The target is a nuclear transport factor 2 family protein from Aquitalea.

Target sequence: MSCSSDIEQIRQALTAYYHALYYGRPEKLEEAFRPDAILLGDVDGNESRLDQTQYRKLLQTRVSPHAQGEPYRLQIGEIRLCGNAAMAELQTPLAGKVFTDYVSLFKRQGRWRIAFKLYSHPQ

Starting antibody Fv, numbered sequentially along each heavy (HC) and light (LC) chain: VH: QVQLVQSGAEVKKPGSSVKVSCKASGYSLKDSLVSWVRQAPGQGLEYLGYIIPGFAYTNYNEKFKGRVTITADKSTSTAYMELSSLRSEDTAVYYCARLDVLSNTDDEEEVWGQGTMVTVSS VL: DVVMTQSPLSLPVTLGQPASISCRSSQSLVDSEGDTKLNWFQQRPGQSPRRLIYKVSNRDSGVPDRFSGSGSGTDFTLKISRVEAEDVGVYYCMQSLGGRMTFGQGTKLEIK

Predicted starting complex, target first:
């Protein structure tokens, strides 16, 4: 599999993640994330840790950014590859903050999915 | 047991602002959706907005046209609702309510504060 | 926005008799997981609102089994099988899609 094919698959997984977040489409989480993936980060200095069940529930509960009229703004930064492992940086503006997502991805059975998301925003 | 305790009653003049506090005891706010609802004398219940403190995410009722601001301070387990440019029709009891959004159960436990009377008069 | 319409707005009932309150939503209340986010609340005189029923028919903790909810689509019903003196108050239906709270106008239940 070529490096350019891997980058395209990684971008597709990151886009599926953002569509889950932005449009409130929890069904996209399985496309983007491994089932054992964890989200860890903070908002205003308060730590949050979510597994996939909890994240699905959060997306189902809240009014989506799209429904609130927030602009679509997915910014995928650098993607670094090493074999079946990758990391990516995203910027996601939300609720008046700009979150930086540090995303680790893993390729298994020809498929790239997010294994871990670490995030924060400027304090 | 889990409780929400609100700040005391307030009397305000038209054009001023009010900030009502809602302190949680027995749990952290990070996993909560905290809603604000009001009830004018003799009237029904009216939604103002909510916050999810773990994400600092807010949603507001458009009726209030940017007059409402909801915040949270997770270090003190306290949510706040501020209503600006007060008018006599804003006289109401203001309630906070908490829903555990990240619970592993389907019963979605919900707790209400005792209410805070805000009176707007000249 | 979703509009919740209750009927009747005033409901005088003889002690020990059944009571029924209807609620209609202007649109579907089904979320992306297939749950119908329709709730019923009771507010006794001088008290904070209390949830009775969530997801159409599930009784909240500590709610007597004389309270039941039913309905589908956009039409929902709260029933009290035998009204007791403590049931006096105002009853609201409420939709909670997206975590918002949109209430009906309320139904005042009184003992005749």
């Amino acid at each position: 599999m070529s490096c350019s094919s891997d980058i395209e698959q990684i971008r597709q997984a990151l886009t599926a993640y953002y569509h889950a977040l932005y449009y409130g489409r929890p069904e996209k989480l399985e496309e983007a994330f491994r089932p054992d993936a964890i989200l860890l980060g903070d908002v205003d200095g308060n730590e949050s840790r979510l597994d996939q069940t909890q994240y699905r529930k959060l997306l189902q509960t809240r009014v989506s950014p799209h429904a609130q009229g927030e602009p679509y703004r997915l910014q995928i930064g650098e993607i670094r590859l090493c074999g079946n492992a990758a990391m990516a940086e995203l910027q996601t503006p939300l609720a008046g903050k700009v979150f930086t997502d540090y995303v680790s991805l893993f390729k298994r059975q020809g498929r790239w999915r997010i294994a871990f998301k670490l995030y924060s925003h400027p304090q | 047991q889990v409780q929400l305790v609100q700040s005391g009653a307030e009397v305000k003049k038209p054009g001023s602002s009010v900030k009502v506090s809602c302190k949680a005891s027995g749990y952290s706010l990070k996993d909560s959706l905290v809603s604000w609802v009001r009830q004018a004398p003799g009237q029904g219940l009216e939604y103002l907005g909510y916050i999810i403190p773990g994400f600092a995410y807010t949603n507001y009722n458009e009726k209030f046209k940017g007059r409402v601001t909801i915040t949270a301070d997770k270090s003190t387990s306290t949510a706040y609702m501020e209503l600006s440019s007060l008018r006599s029709e804003d006289t109401a009891v203001y309630y906070c309510a908490r829903l555990d959004v990240l619970s592993n159960t389907d019963d979605e436990e919900e707790v209400w504060g005792q209410g805070t009377m805000v009176t707007v008069s000249s | 926005d979703v509009v919740m319409t209750q009927s009747p707005l005033s409901l005088p009932v003889t002690l020990g008799q059944p009571a029924s309150i209807s609620c209609r939503s202007s649109q579907s209340l089904v979320d992306s997981e297939g749950d119908t986010k329709l709730n019923w609340f009771q507010q006794r005189p001088g008290q904070s609102p209390r949830r009775l029923i969530y997801k159409v028919s599930n009784r909240d903790s500590g709610v007597p089994d004389r309270f039941s909810g039913s309905g589908s689509g956009t039409d929902f019903t709260l029933k009290i099988s035998r009204v007791e003196a403590e049931d006096v108050g105002v009853y609201y239906c409420m939709q909670s899609l997206g975590g918002r709270m949109t209430f009906g106008q309320g139904t005042k239940l009184e003992i005749k």

All structures and shifts in binding here are computed predictions, not measurements.

Problem 1. Can a variant with HC Phe55 to Met, HC Tyr57 to Asp and LC Ser32 to Asn out-bind the starting design?

Solution. No, it is predicted to fall far short. Originally, HC Phe55 rests against target Leu50 and Leu58, while HC Tyr57 hydrogen-bonds to target Gln68 and the Val63 backbone. Removing both rings may strip away that support, but the variant cannot be placed reliably.

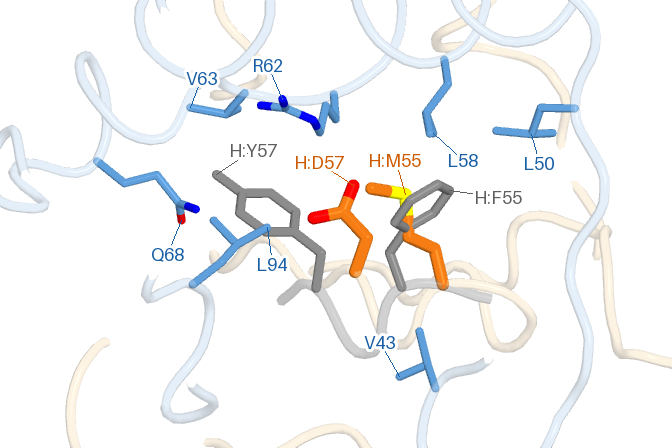
HC Phe55 to Met and Tyr57 to Asp, old side chains gray and new orange, with target residues including Leu58 and Gln68 in blue. Throughout, dashed lines are the polar contacts of just the one model drawn; the description keeps to bonds found in a majority of the models.

Problem 2. Might HC Phe55 to Tyr, HC Leu102 to Trp and LC Gly98 to Gln be expected to weaken binding?

Solution. Yes, poorer binding is expected. HC Leu102 normally meets target Leu50 and Gln54, and LC Gly98 shares a backbone hydrogen bond with target Val63. All three replacements are larger, so crowding is plausible, though no dependable structure shows it.

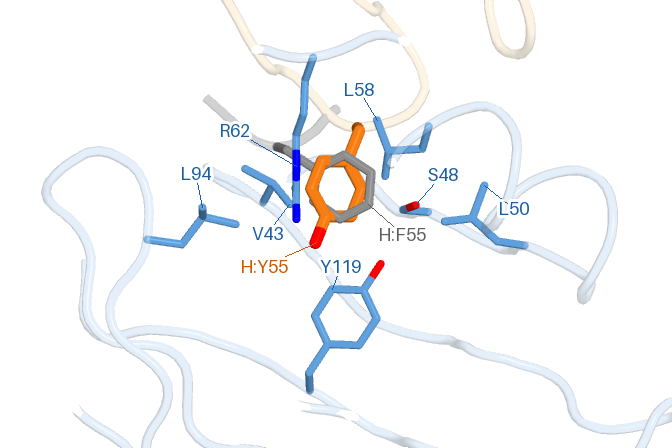
HC Phe55 to Tyr beside target Leu50 and Leu58.

Problem 3. Consider HC Phe55 to Met, LC Ser32 to Thr and LC Gly98 to Lys. Do they raise, lower or preserve binding?

Solution. They lower predicted binding sharply. The ring against target Leu50 and Leu58 disappears, and a long, charged side chain replaces the glycine bonded to target Val63. With the new arrangement uncertain, no single change can be blamed.

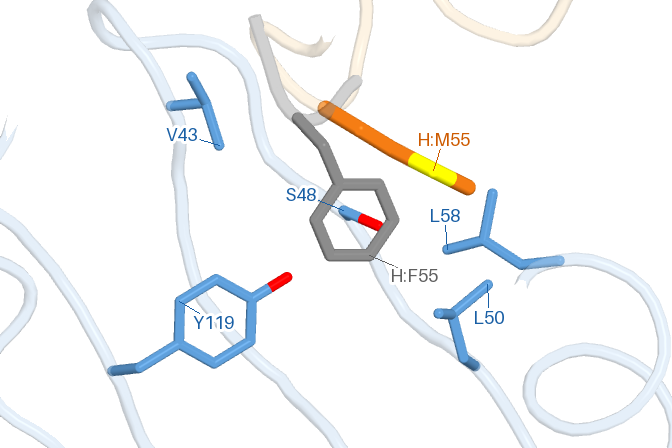
HC Phe55 to Met near target Val43, Leu50 and Leu58.

Problem 4. Do HC Pro53 to Thr, HC Asn59 to Ser and HC Leu102 to Phe leave binding better or worse?

Solution. Much worse, by prediction. HC Asn59 hydrogen-bonds to target Gln68, which a shorter serine might not reach. HC Pro53 only grazes target Val43 but may shape its own loop. Both ideas are inferences, since the variant's placement is unresolved.

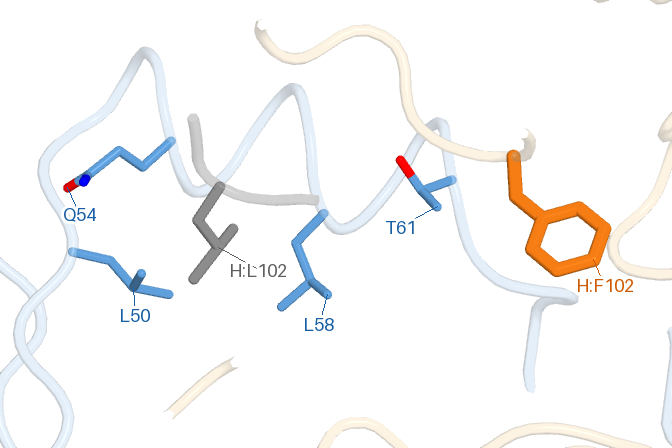
HC Leu102 to Phe beside target Leu50 and Gln54.

Problem 5. Explain whether HC Phe55 to Ile alone gains or loses affinity.

Solution. It loses a great deal of predicted affinity, and no reliable complex emerges. Being hydrophobic is evidently not enough beside target Leu50 and Leu58. Isoleucine branches next to the backbone and may fit poorly where a flat ring sits comfortably.

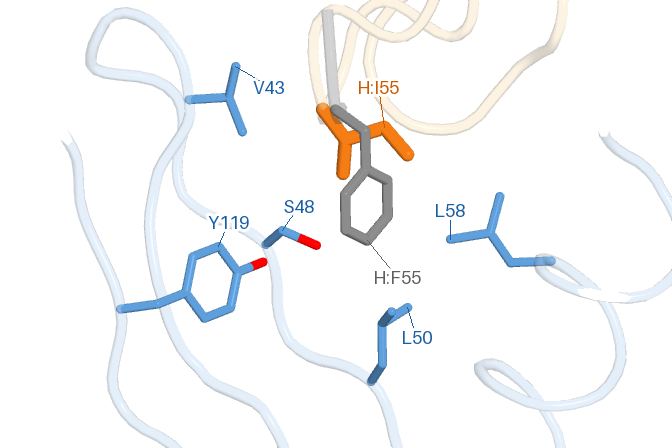
HC Phe55 to Ile with target Ser48, Leu50 and Leu58.

Problem 6. Which direction does binding move with HC Phe55 to Ala?

Solution. Steeply upward in the model, making this the working design. The antibody shifts, and HC Ala55 still touches both target leucines while its backbone hydrogen-bonds to target Ser48. HC Ala56 gains target Val43 and Asn46, and HC Lys74 bonds to the target's Glu47 backbone. The small side chain may let the loop settle differently, outweighing the lost bonds from HC Tyr50 and Tyr57 to target Val63.

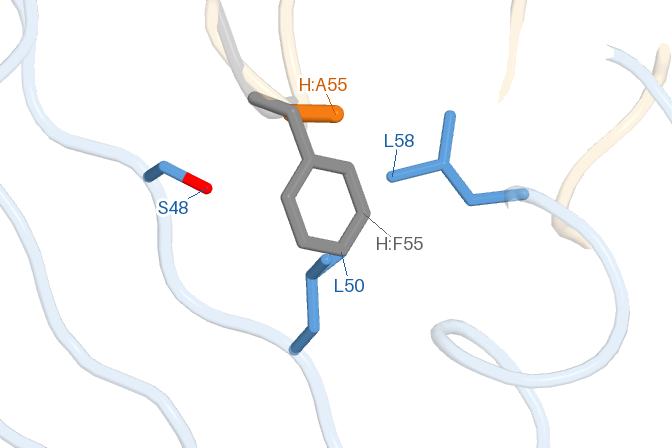
HC Phe55 to Ala with target Ser48, Leu50 and Leu58.

Problem 7. Can a variant with HC Tyr50 to His, HC Ala56 to Phe and HC Tyr57 to Phe out-bind the working design?

Solution. No, its predicted binding falls short. HC His50 bonds to the target's Thr61 backbone and HC Phe57 reaches target Leu58, but the antibody moves, losing its bonds to target Ser48 and Glu47. Those recently gained bonds may matter more than the new contacts.

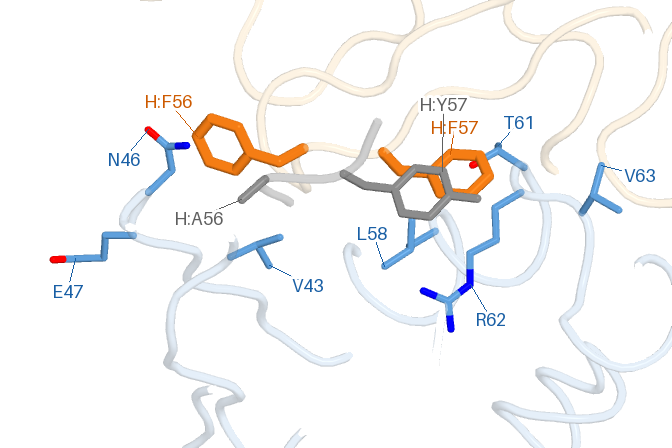
HC Ala56 to Phe and Tyr57 to Phe near target Asn46, Leu58 and Arg62.

Problem 8. Might HC Ile52 to Leu, LC Gly98 to Gln and LC Gly99 to Phe be expected to give poorer binding?

Solution. Yes, much poorer binding is expected. LC position 99 trades a backbone hydrogen bond with target Thr61 for contact with target Val63, and LC Gln98 finds no lasting partner. As the antibody shifts, HC Ala56 leaves target Val43 and Asn46. A new salt bridge from HC Asp100 to target Lys57 apparently cannot compensate.

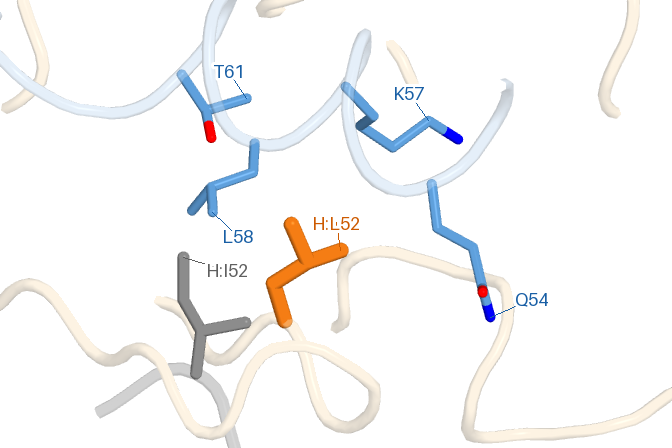
HC Ile52 to Leu near target Lys57 and Leu58.

Problem 9. Consider HC Ala55 to Phe, HC Tyr57 to Met and HC Val101 to Ile. Is binding raised, lowered or preserved?

Solution. Predicted binding rises, and all three changes enter the working design. The restored HC Phe55 covers target Ser48, Leu50 and Leu58. Flexible HC Met57 keeps target Arg62 and adds Leu58, while HC Ile101 presses against target Thr61, which valine only brushed. The antibody shifts, and HC Tyr50 regains its bond to target Val63. Fuller nonpolar packing may explain the gain, but no change is tested separately.

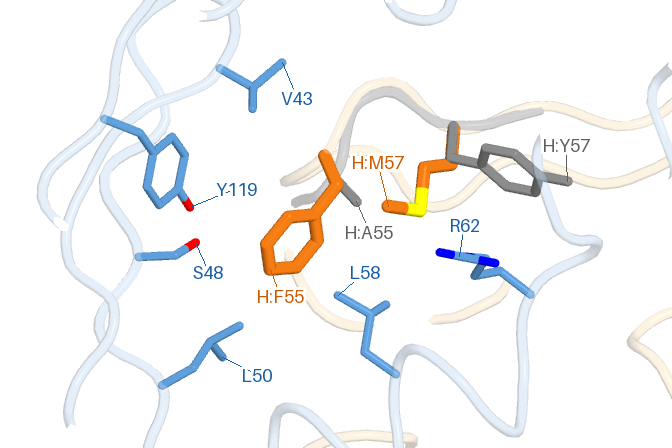
HC Ala55 to Phe and Tyr57 to Met with target Leu50, Leu58 and Arg62.

Problem 10. Does LC Ser32 to Pro leave binding better or worse?

Solution. Neither; computed binding looks about equal, and serine stays. Proline has no hydroxyl to keep the hydrogen bond to target Glu27, suggesting that this bond contributes little or that its loss is offset.

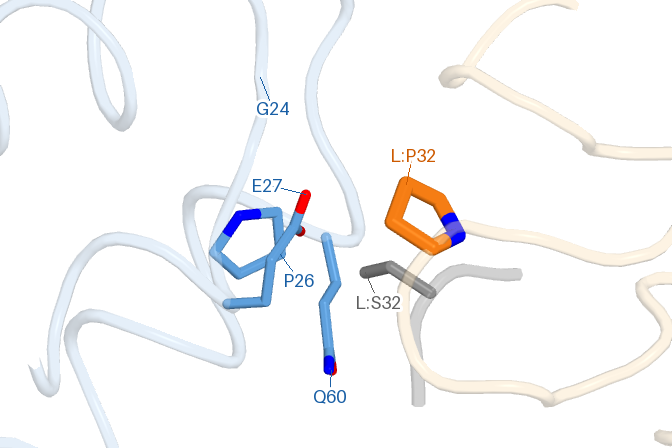
LC Ser32 to Pro near target Gly24 and Glu27.

Problem 11. Explain whether HC Tyr50 to Glu, HC Ile52 to Val and LC Arg100 to Tyr gain or lose affinity.

Solution. They lose heavily in predicted affinity. HC Tyr50 lies against target Arg62 and Val63 and bonds to the latter's backbone, while LC Arg100 also touches that valine. Glutamate offers neither a ring nor a hydroxyl donor, so this patch may be disrupted, although the resulting geometry is uncertain.

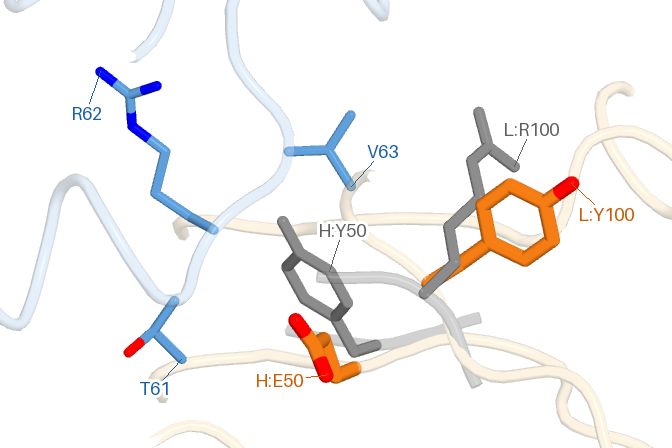
HC Tyr50 to Glu and LC Arg100 to Tyr around target Arg62 and Val63.

Problem 12. Which way does binding move with HC Met57 to Asp?

Solution. Far downward, the model predicts. Aspartate forms a salt bridge with target Arg62 but gives up methionine's packing against that residue and target Leu58. HC Thr58 also loses its bond to target Gln68. The charge pair probably cannot repay the lost contacts and the cost of shedding water.

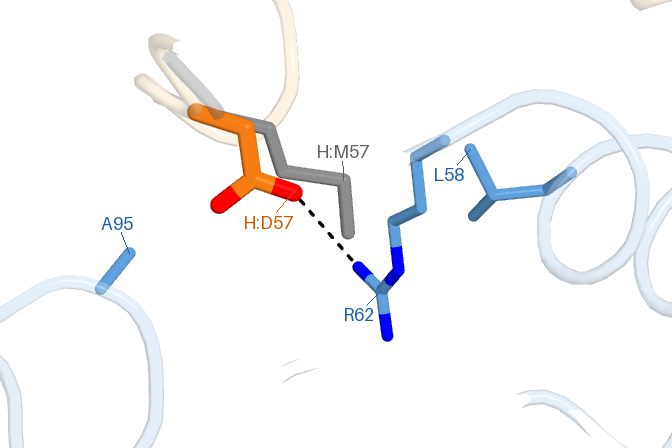
HC Met57 to Asp beside target Leu58 and Arg62.

Problem 13. Can a variant with HC Leu33 to Tyr, HC Phe55 to Ser and HC Met57 to Ile out-bind the working design?

Solution. No, it is computed to fall far short. HC Phe55 and Met57 both cover target Leu58, a job that polar serine and branched isoleucine may do poorly. Without a trustworthy structure, the added bulk at HC position 33 also remains suspect.

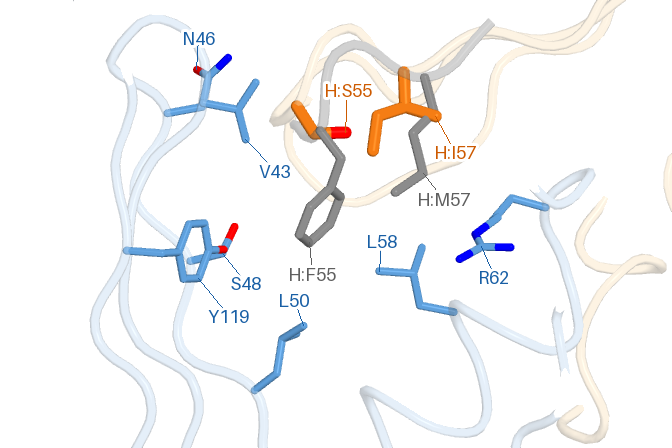
HC Phe55 to Ser and Met57 to Ile near target Leu50, Leu58 and Arg62.

Problem 14. Might LC Glu33 to Asp be expected to weaken binding?

Solution. Yes, far weaker binding is expected. LC Glu33 forms a salt bridge with target Arg56 and lies against target Gln60. Aspartate keeps the charge but is one carbon shorter, so reach probably matters, though its own contacts are unresolved.

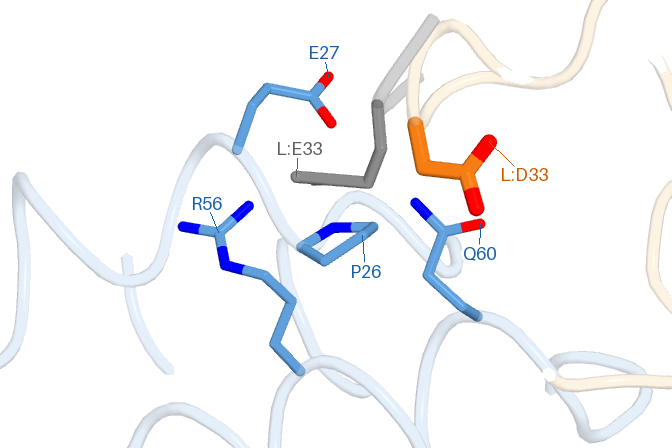
LC Glu33 to Asp with target Arg56 and Gln60.

Problem 15. Consider LC Gly98 to Phe. Does it raise, lower or preserve binding?

Solution. It greatly lowers predicted binding. The glycine only skims target Arg62 and Val63, and the variant has no clear placement, so contacts do not explain the drop. The loop may need glycine's small size or backbone freedom.

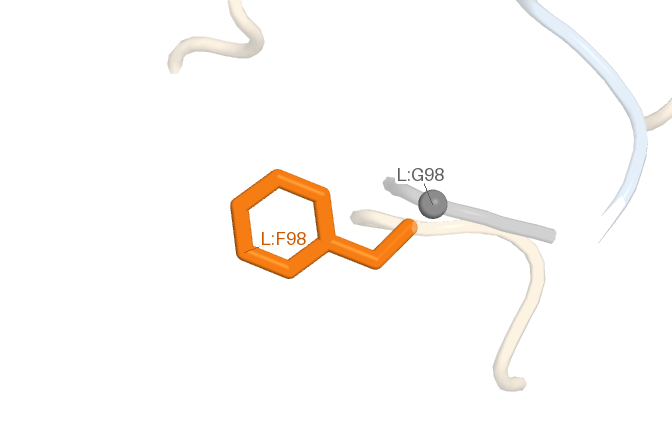
LC Gly98 to Phe, with no target residue close enough to be drawn.

Problem 16. Do HC Ile52 to Leu, HC Gly54 to Met and HC Ser103 to Gly leave binding better or worse?

Solution. Far worse in the model. HC Gly54 sits near target Val43, Asn46 and Ser48, where methionine may not fit. HC Ser103 bonds to target Lys57 through its backbone, which glycine could loosen. No reliable structure separates these possibilities.

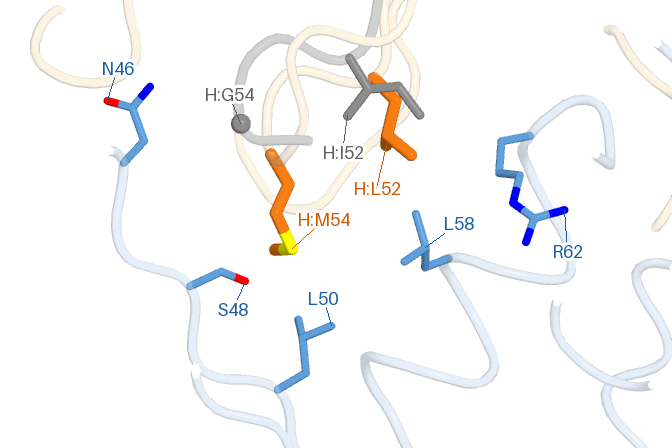
HC Gly54 to Met and Ile52 to Leu near target Asn46, Ser48 and Leu58.

The best design overall comes from trial 9 and is predicted to bind far better than the start, with moderate confidence in its interface. Because HC position 55 returns to Phe, its net changes are HC Tyr57 to Met and HC Val101 to Ile.

Final sequence: VH: QVQLVQSGAEVKKPGSSVKVSCKASGYSLKDSLVSWVRQAPGQGLEYLGYIIPGFAMTNYNEKFKGRVTITADKSTSTAYMELSSLRSEDTAVYYCARLDILSNTDDEEEVWGQGTMVTVSS VL: DVVMTQSPLSLPVTLGQPASISCRSSQSLVDSEGDTKLNWFQQRPGQSPRRLIYKVSNRDSGVPDRFSGSGSGTDFTLKISRVEAEDVGVYYCMQSLGGRMTFGQGTKLEIK

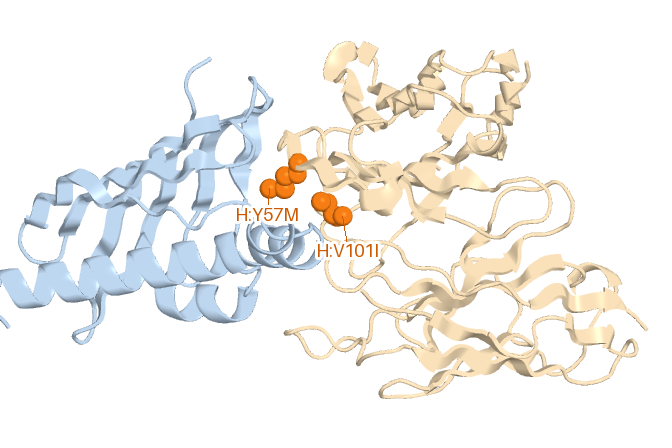
The final complex, target pale blue and binder pale orange, with HC Met57 and Ile101 as orange spheres.

The predictions favor nonpolar coverage of target Leu50, Leu58 and Thr61, supplied by HC Phe55, Met57, Ile101 and Leu102. Shape matters at HC position 55: in the starting background, alanine does far better than phenylalanine and isoleucine far worse.

Around this core, they favor keeping HC Tyr50 against target Arg62 and Val63, hydrogen bonds from HC Thr58 and Asn59 to target Gln68, backbone bonds from HC Ser103 and Thr105 to target Lys57, and the full reach of LC Glu33 toward target Arg56. LC position 32 tolerates proline. They disfavor aspartate at HC position 57, even with a salt bridge, and bulk at LC Gly98. Enlarging HC Gly54 or LC Gly99 also looks risky, though that evidence comes only from combined changes.